# Editing a minibinder against a bacterial ferritin-like protein

The target is a bacterial ferritin-like domain-containing protein.

Target sequence: MDCEAIDGIIKEAKHVAKNVDDKEVLDAALLASAQAVEHYEITRYGTLIAWAKELGYTAAVKPLEANLNEEYATDKTLTSLAEKRVNRLAAA

Starting binder sequence: QSVREIIASLFKSKLPLSEKTVSKLEKMIEKLENDDDDDDDDDAKALSRIINGFQIGMQKLTSKFLDILEQ

Predicted complex (target, then binder):
């Protein structure tokens, strides 16, 4: 049931949330964890879409594409936030 | 609004894996399992298991990460 990649992402996020005291560093690290979550999901939705097409089960394609597109939009927002506010502050 | 709160809001606003999407994936899994006509059944069952794991894993990952953010 649990994928090792999922467990790793969550374990690292828990470690950061528990052990990083500097707020600016914590924010940057949690943003990085959030993007790891998004890219895991982007990868899985992409694979499921490709498999649905290869297997001829096209009824699943549009719902899966809707989910994939939402993950891309979320990732784009996270990247923009990281570039403009948190990564610059954490580097200071 | 803090970065942590912004992240949590983004994750809450995402489309969840809907019941419609879950139903479509379950039907795809069913089709794989029912089309096993020969000695390659183990490969179809392995693929079915991987697809089911992806579905369950994606549902859990967002929920678990959101719990961390809101601690």
């Amino acid at each position: 049931m649990d994928c090792e990649a999922i467990d790793g992402i969550i374990k690292e996020a828990k470690h950061v949330a528990k052990n990083v005291d500097d707020k600016e560093v914590l924010d940057a690290a949690l943003l990085a964890s959030a993007q790891a979550v998004e890219h895991y999901e982007i990868t899985r939705y992409g694979t499921l879409i490709a498999w649905a097409k290869e297997l001829g089960y096209t009824a699943a394609v549009k719902p899966l594409e809707a989910n994939l597109n939402e993950e891309y939009a979320t990732d784009k927002t996270l990247t923009s936030l990281a570039e403009k506010r948190v990564n610059r502050l954490a580097a200071a | 609004q803090s970065v942590r709160e912004i992240i949590a809001s983004l994750f809450k606003s995402k489309l969840p894996l809907s019941e419609k999407t879950v139903s479509k994936l379950e039907k795809m899994i069913e089709k794989l399992e029912n089309d096993d006509d020969d000695d390659d059944d183990d490969d179809a069952k392995a693929l079915s298991r991987i697809i089911n794991g992806f579905q369950i894993g994606m549902q859990k990952l967002t929920s678990k990460f959101l719990d961390i953010l809101e601690q």

All structures and effects on binding described here are a prediction model's presumably reasonable guesses, not measurements.

1. The binder's Ile7 packs against target Leu30, Leu31 and Ala34. What follows from changing isoleucine 7 to arginine? Predicted binding is greatly reduced, and the starting design remains the parent sequence, on which the next edit is made. The binder cannot be placed reliably on the target, probably because burying a charge in this hydrophobic patch is costly.

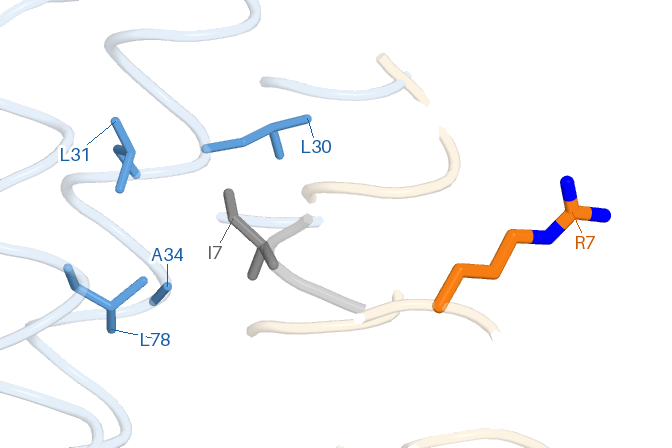
Binder isoleucine 7 to arginine near target Leu30, Leu31, Ala34 and Leu78, with the old side chain gray, the new one orange and target residues blue. The close-ups each come from a single predicted structure, whose polar contacts are dashed; the text counts only contacts that most of the models share.

2. Binder Lys14 forms salt bridges with target Glu38, Glu41 and Glu71, while binder Met58 lies against target Glu41, Arg44 and Tyr45. How do lysine 14 to asparagine and methionine 58 to arginine fare together? They sharply reduce predicted binding and are dropped. No dependable complex emerges. Asparagine lacks the charge and reach to pair with the glutamates, and arginine could be repelled by target Arg44, so either edit may be responsible.

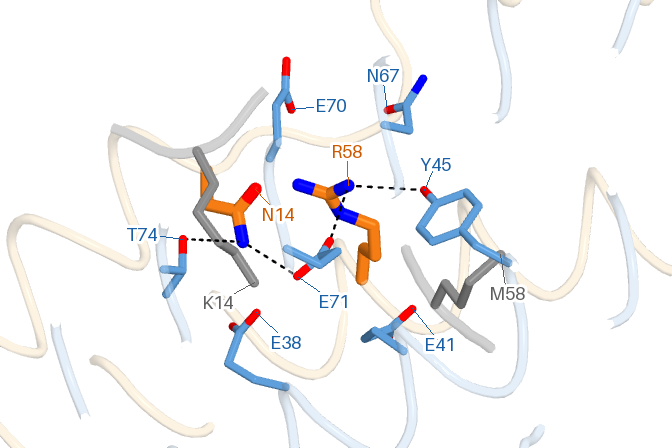
Binder lysine 14 to asparagine and methionine 58 to arginine, with target Glu38, Glu41, Tyr45 and Glu71.

3. Binder Leu61 nestles among target Ile6, Ile9, Ile10, Val37 and Tyr40. What does leucine 61 to tyrosine do? Predicted binding is much reduced, so leucine stays. The binder's position becomes uncertain, suggesting that this largely nonpolar pocket cannot accommodate a rigid ring tipped with a hydroxyl.

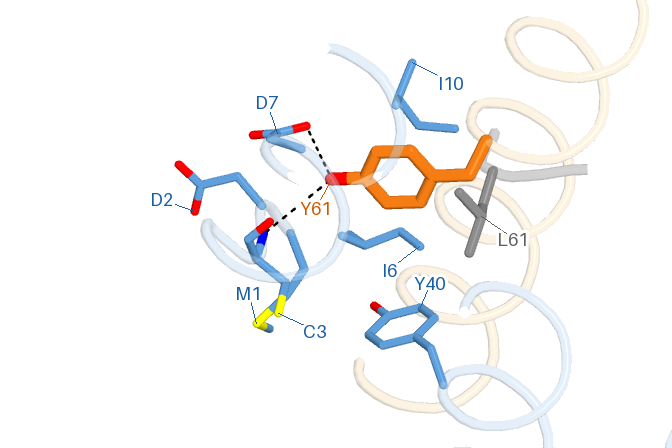
Binder leucine 61 to tyrosine, with target Ile6, Asp7, Ile10 and Tyr40.

4. Binder Phe54 rests on target Arg44, Thr47, Leu48 and Trp51. What is the effect of phenylalanine 54 to glutamate? Predicted binding is improved, and this variant becomes the parent sequence. Glu54 forms a salt bridge with target Arg44 and still touches Leu48, so charge pairing appears to be worth more here than aromatic packing. Elsewhere, binder Leu17 settles against target Ala66, Asn67 and Glu70, while backbone hydrogen bonds from binder Leu15 and Pro16 to Asn67 disappear.

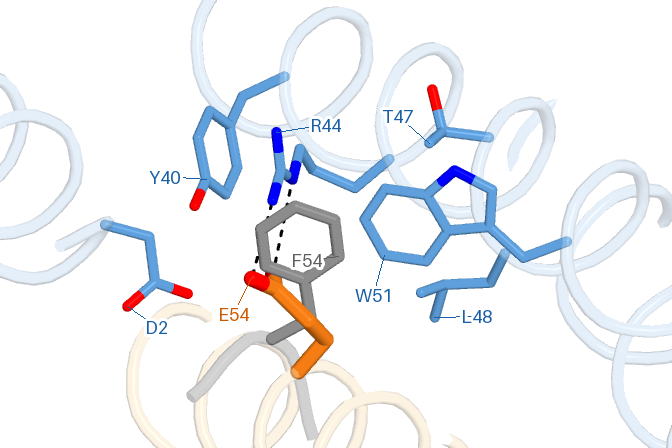
Binder phenylalanine 54 to glutamate, with target Arg44, Thr47, Leu48 and Trp51.

5. With binder Leu17 now against target Ala66, Asn67 and Glu70, how does leucine 17 to valine compare? Predicted binding is essentially unchanged, and the edit is not kept. Valine reaches the same target residues, so leucine's extra length seems dispensable.

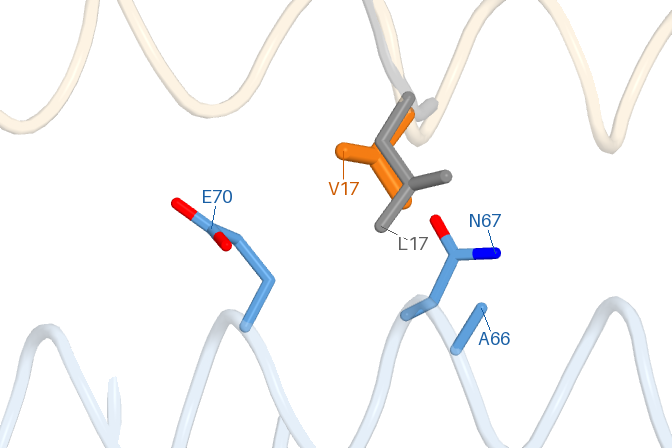
Binder leucine 17 to valine, with target Ala66, Asn67 and Glu70.

6. Binder Phe11 covers target Ala34 and Val37, and binder Lys64 leans on target Ile10. What comes of phenylalanine 11 to isoleucine with lysine 64 to arginine? The pair greatly reduces predicted binding and is discarded. Ile11 makes no lasting contact with the target, while Arg64 still touches Ile10 but brings its positive charge close to target Lys14. Lost packing and repulsion could each contribute.

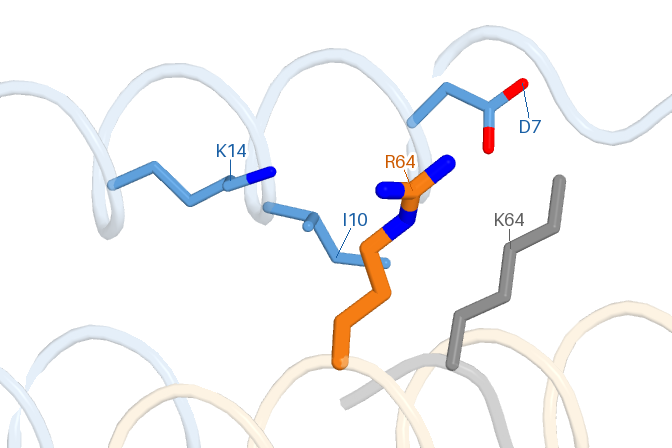
Binder lysine 64 to arginine, with target Asp7, Ile10 and Lys14.

7. Binder Leu47 touches target Trp51 and Leu55. How does the design respond to leucine 47 to phenylalanine? Predicted binding stays about the same, and the parent sequence stands. The ring meets the same partners, suggesting that this patch has room for a larger hydrophobic group without rewarding it.

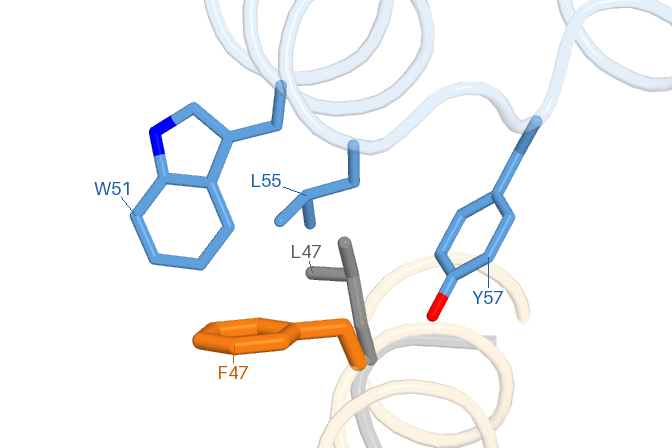
Binder leucine 47 to phenylalanine, with target Trp51, Leu55 and Tyr57.

8. Binder Phe65 sits among target Ile10, Ala13, Ser33, Ala34 and Val37. What happens with phenylalanine 65 to tryptophan? A large reduction in predicted binding leaves phenylalanine in place. The model finds no convincing fit, plausibly because the hollow over these mostly small side chains is too tight for the larger indole ring.

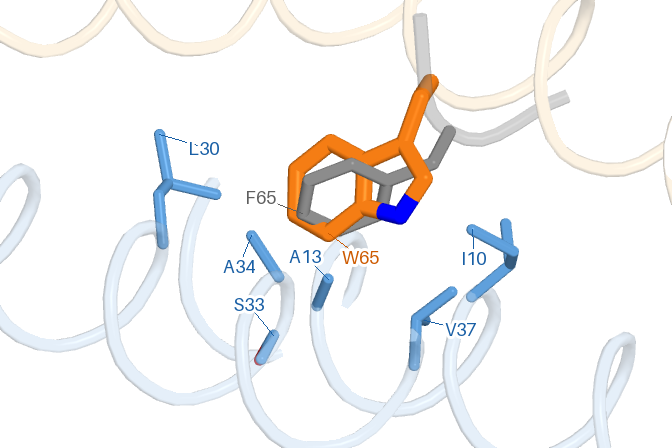
Binder phenylalanine 65 to tryptophan, with target Ile10, Ala13, Ser33, Ala34 and Val37.

9. Binder Ile7 contacts target Leu31 and Ala34, whereas binder Asn52 has no regular partner on the target. What results from isoleucine 7 to methionine plus asparagine 52 to aspartate? Predicted binding is strongly reduced, and neither edit is carried forward. Met7 packs against target Leu30, Leu31 and Leu78, and Asp52 stays unengaged. Binder Leu17 and Thr21 lose contact with target Asn67, but the contacts do not reveal which edit causes the decline.

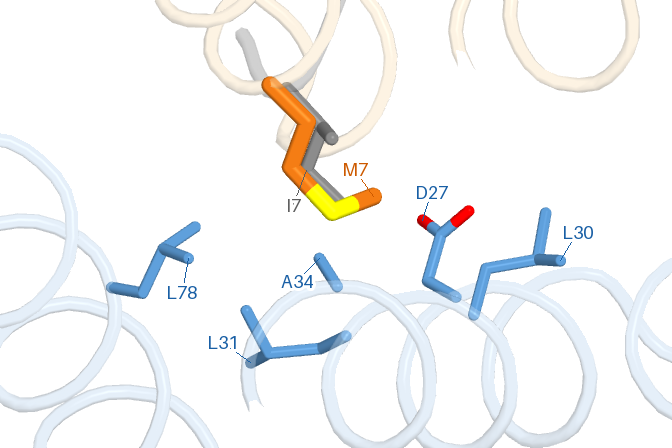
Binder isoleucine 7 to methionine, with target Leu30, Leu31, Ala34 and Leu78.

10. Binder Lys24 lies against target Pro63. What does the charge reversal of lysine 24 to glutamate bring? Predicted binding is reduced by a wide margin, so lysine is retained. Glu24 loses hold of the target, and binder Leu17 and Met28 also shed contacts. Lysine's longer hydrocarbon stem may help seat this stretch of helix, and added negative charge may suit the acidic target poorly.

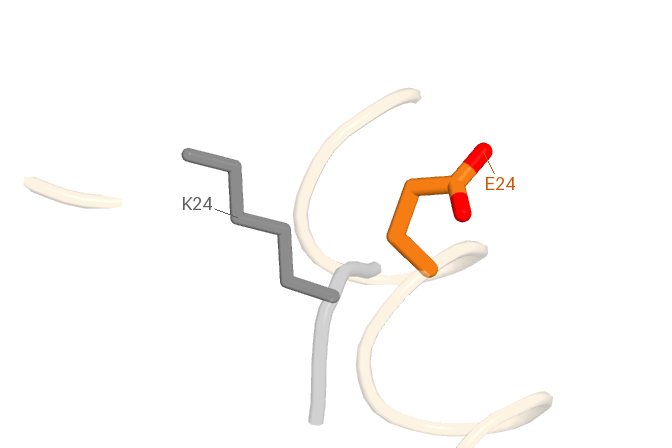
Binder lysine 24 to glutamate, with no target residue near enough to be drawn.

11. Binder Gly57 only grazes target Ile6. What difference does glycine 57 to alanine make? It greatly reduces predicted binding and is set aside. Alanine also just brushes Ile6, so the local contacts do not explain the result. The added methyl may disturb how the helices sit, since binder Leu17 and Lys24 lose contacts farther away.

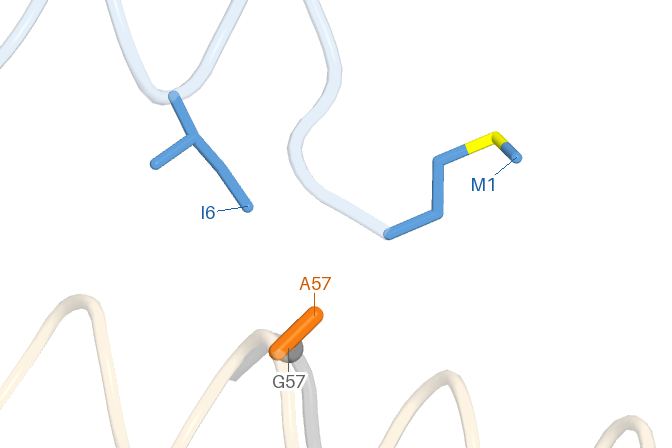
Binder glycine 57 to alanine, with target Met1 and Ile6.

12. Binder Ile7 still touches target Leu31 and Ala34, and binder Ala44 makes no consistent target contact. How does isoleucine 7 to methionine fare alongside alanine 44 to isoleucine? Together they improve predicted binding, and both enter the parent sequence. Met7 lies on target Leu30 and Leu31, while Ile44 reaches target Tyr57, as does binder Leu32. The contrast with round 9 makes this new hydrophobic packing an appealing explanation, but neither edit is tested alone.

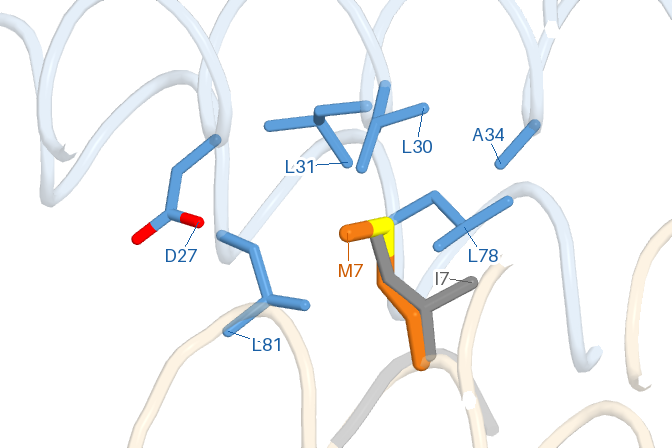
Binder isoleucine 7 to methionine, with target Asp27, Leu30, Leu31 and Ala34.

13. Binder Thr62 hydrogen-bonds to target Glu41, and binder Lys64 rests on target Ile10. What is the result of threonine 62 to tyrosine with lysine 64 to phenylalanine? Predicted binding is heavily reduced, and both edits are dropped. Tyr62 bonds to target Glu38 instead, and Phe64 spreads over target Ile10, Ala13 and Lys14. Binder Arg4 and Met7 lose target Leu30, so the added bulk may nudge the neighboring helix out of place.

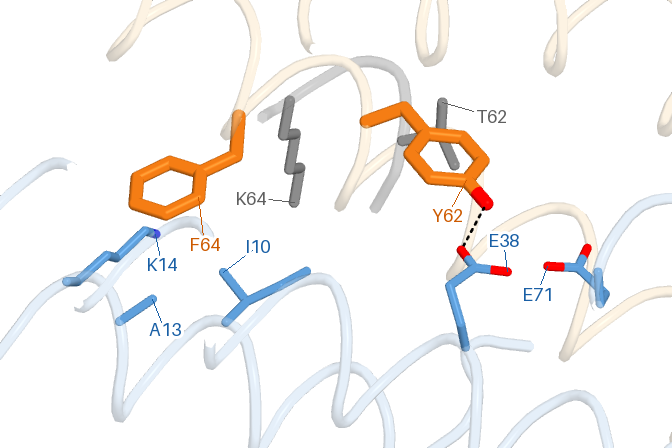
Binder threonine 62 to tyrosine and lysine 64 to phenylalanine, with target Ile10, Ala13, Lys14 and Glu38.

14. Binder Leu17 continues to touch target Ala66, Asn67 and Glu70. What about leucine 17 to isoleucine? Predicted binding is reduced, so leucine remains. Isoleucine keeps Asn67 and Glu70 but misses Ala66. Valine, also branched next to the backbone, keeps that contact in the earlier parent sequence, so exact fit is a likelier cause than branching alone.

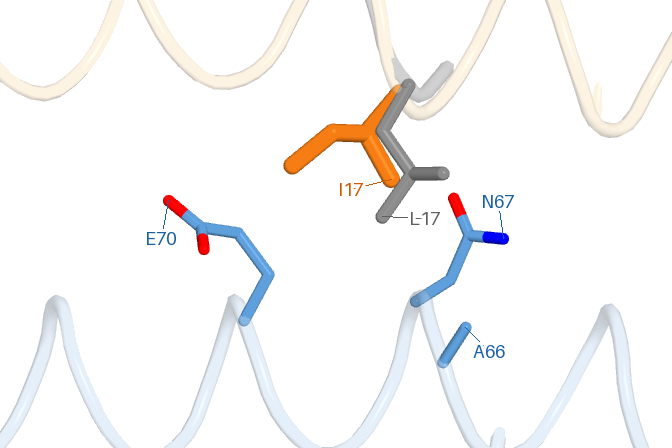
Binder leucine 17 to isoleucine, with target Ala66, Asn67 and Glu70.

15. Binder Met7 packs against target Leu30 and Leu31. Where does methionine 7 to asparagine lead? Predicted binding is drastically reduced, and methionine is kept. As with arginine here, no trustworthy complex forms. The leucine side chains offer an amide no hydrogen bonds, which points to a need for a nonpolar residue.

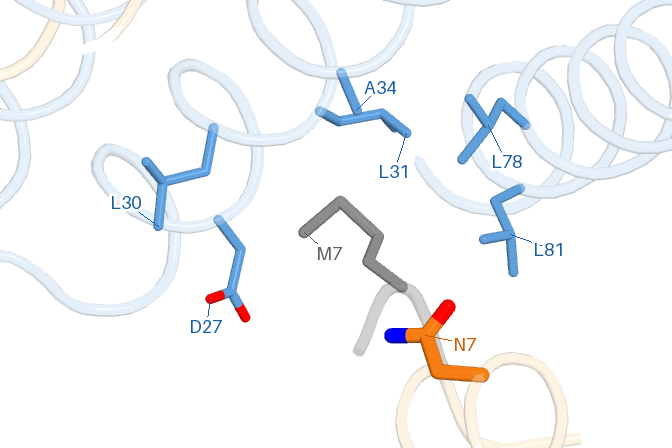
Binder methionine 7 to asparagine, with target Leu30, Leu31, Ala34 and Leu78.

16. Binder Leu10 meets target Thr77 and Leu78, and binder Ile51 meets target Leu48, Tyr57 and Leu64. How do leucine 10 to methionine and isoleucine 51 to alanine turn out? They reduce predicted binding severely and are not adopted. The binder shifts, with Met10 on target Thr74 and Leu78 and Ala51 scarcely reaching Leu48. A gap left by alanine is a plausible cause, though methionine may share the blame.

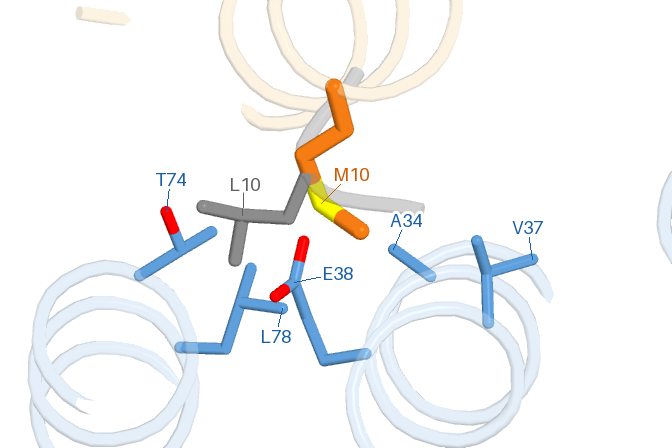
Binder leucine 10 to methionine, with target Ala34, Val37, Thr74 and Leu78.

17. Binder Pro16 has no stable target contact, and binder Ser18 just skims target Asn67. What follows from proline 16 to serine with serine 18 to glutamine? Predicted binding is roughly unchanged, as the parent sequence is retained. Ser16 remains free, while Gln18 hydrogen-bonds to target Glu41 and Tyr45. These bonds may do little more than replace bonds to water.

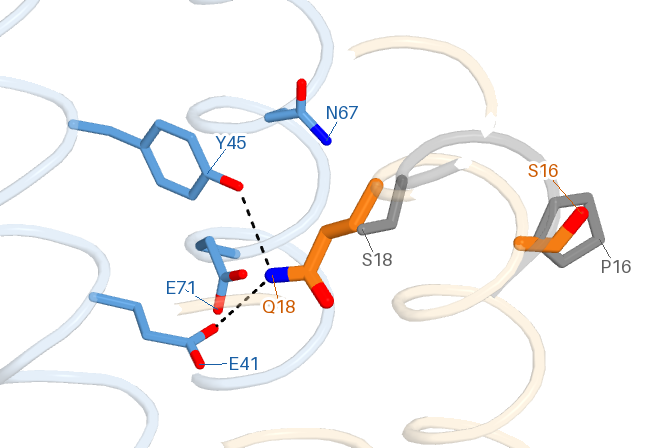
Binder proline 16 to serine and serine 18 to glutamine, with target Glu41, Tyr45, Asn67 and Glu71.

18. Binder Ala8 makes no lasting contact with the target. What does alanine 8 to isoleucine change? It leaves predicted binding much as it is and is not kept. Ile8 finds no partner either, so its extra hydrophobic surface presumably goes unused.

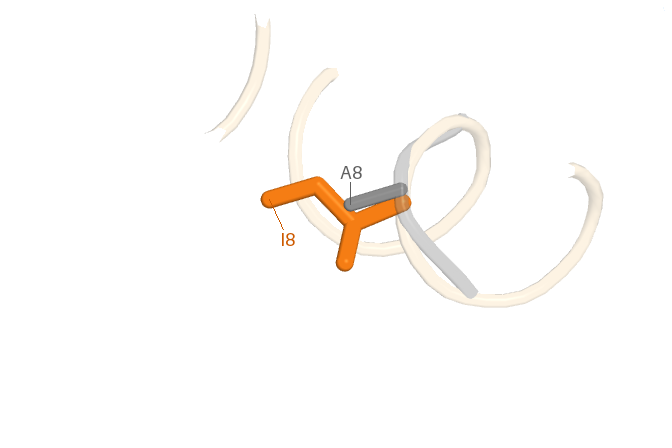
Binder alanine 8 to isoleucine, with no target residue close enough to be drawn.

The best design is the one from round 12, carrying phenylalanine 54 to glutamate, isoleucine 7 to methionine and alanine 44 to isoleucine. Its predicted binding is greatly improved over the start, and its interface is modelled with confidence.

Final binder sequence: QSVREIMASLFKSKLPLSEKTVSKLEKMIEKLENDDDDDDDDDIKALSRIINGEQIGMQKLTSKFLDILEQ

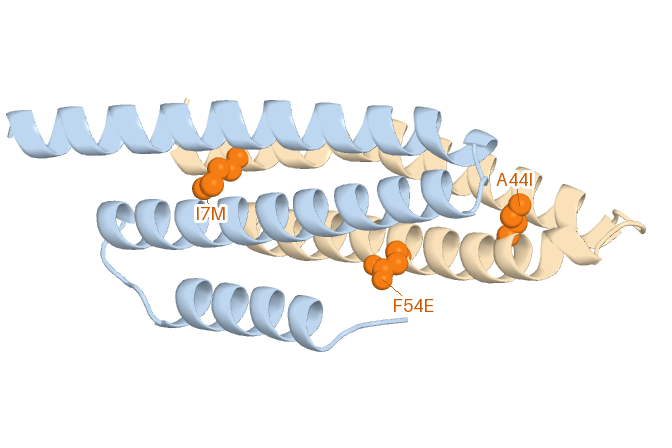
The whole final complex, with the target pale blue, the binder pale orange and side chains that differ from the start as orange spheres.

For this target, the predictions favor two binder helices with closely fitted hydrophobic side chains. Binder position 7 calls for a nonpolar residue, such as methionine or isoleucine, against target Leu30 and Leu31. Binder Leu61 and Phe65 suit the pockets around target Ile10 and Val37. Binder Leu10, Phe11, Ile44 and Ile51 add packing, with the isoleucines meeting target Tyr57, though these positions are tested only in paired edits.

The favored polar residues complement the target: binder Glu54 pairs with target Arg44 and, on evidence again limited to paired edits, binder Lys14 suits the cluster of Glu38, Glu41 and Glu71, and binder Thr62 suits Glu41.

In the binder, the predictions argue against polar or charged residues at 7, larger aromatics at 61 and 65, glutamate at 24, isoleucine at 17 and even alanine in place of Gly57. Extra bulk at 8 or 47, or the added hydrogen bonds from 18, brings no clear predicted gain.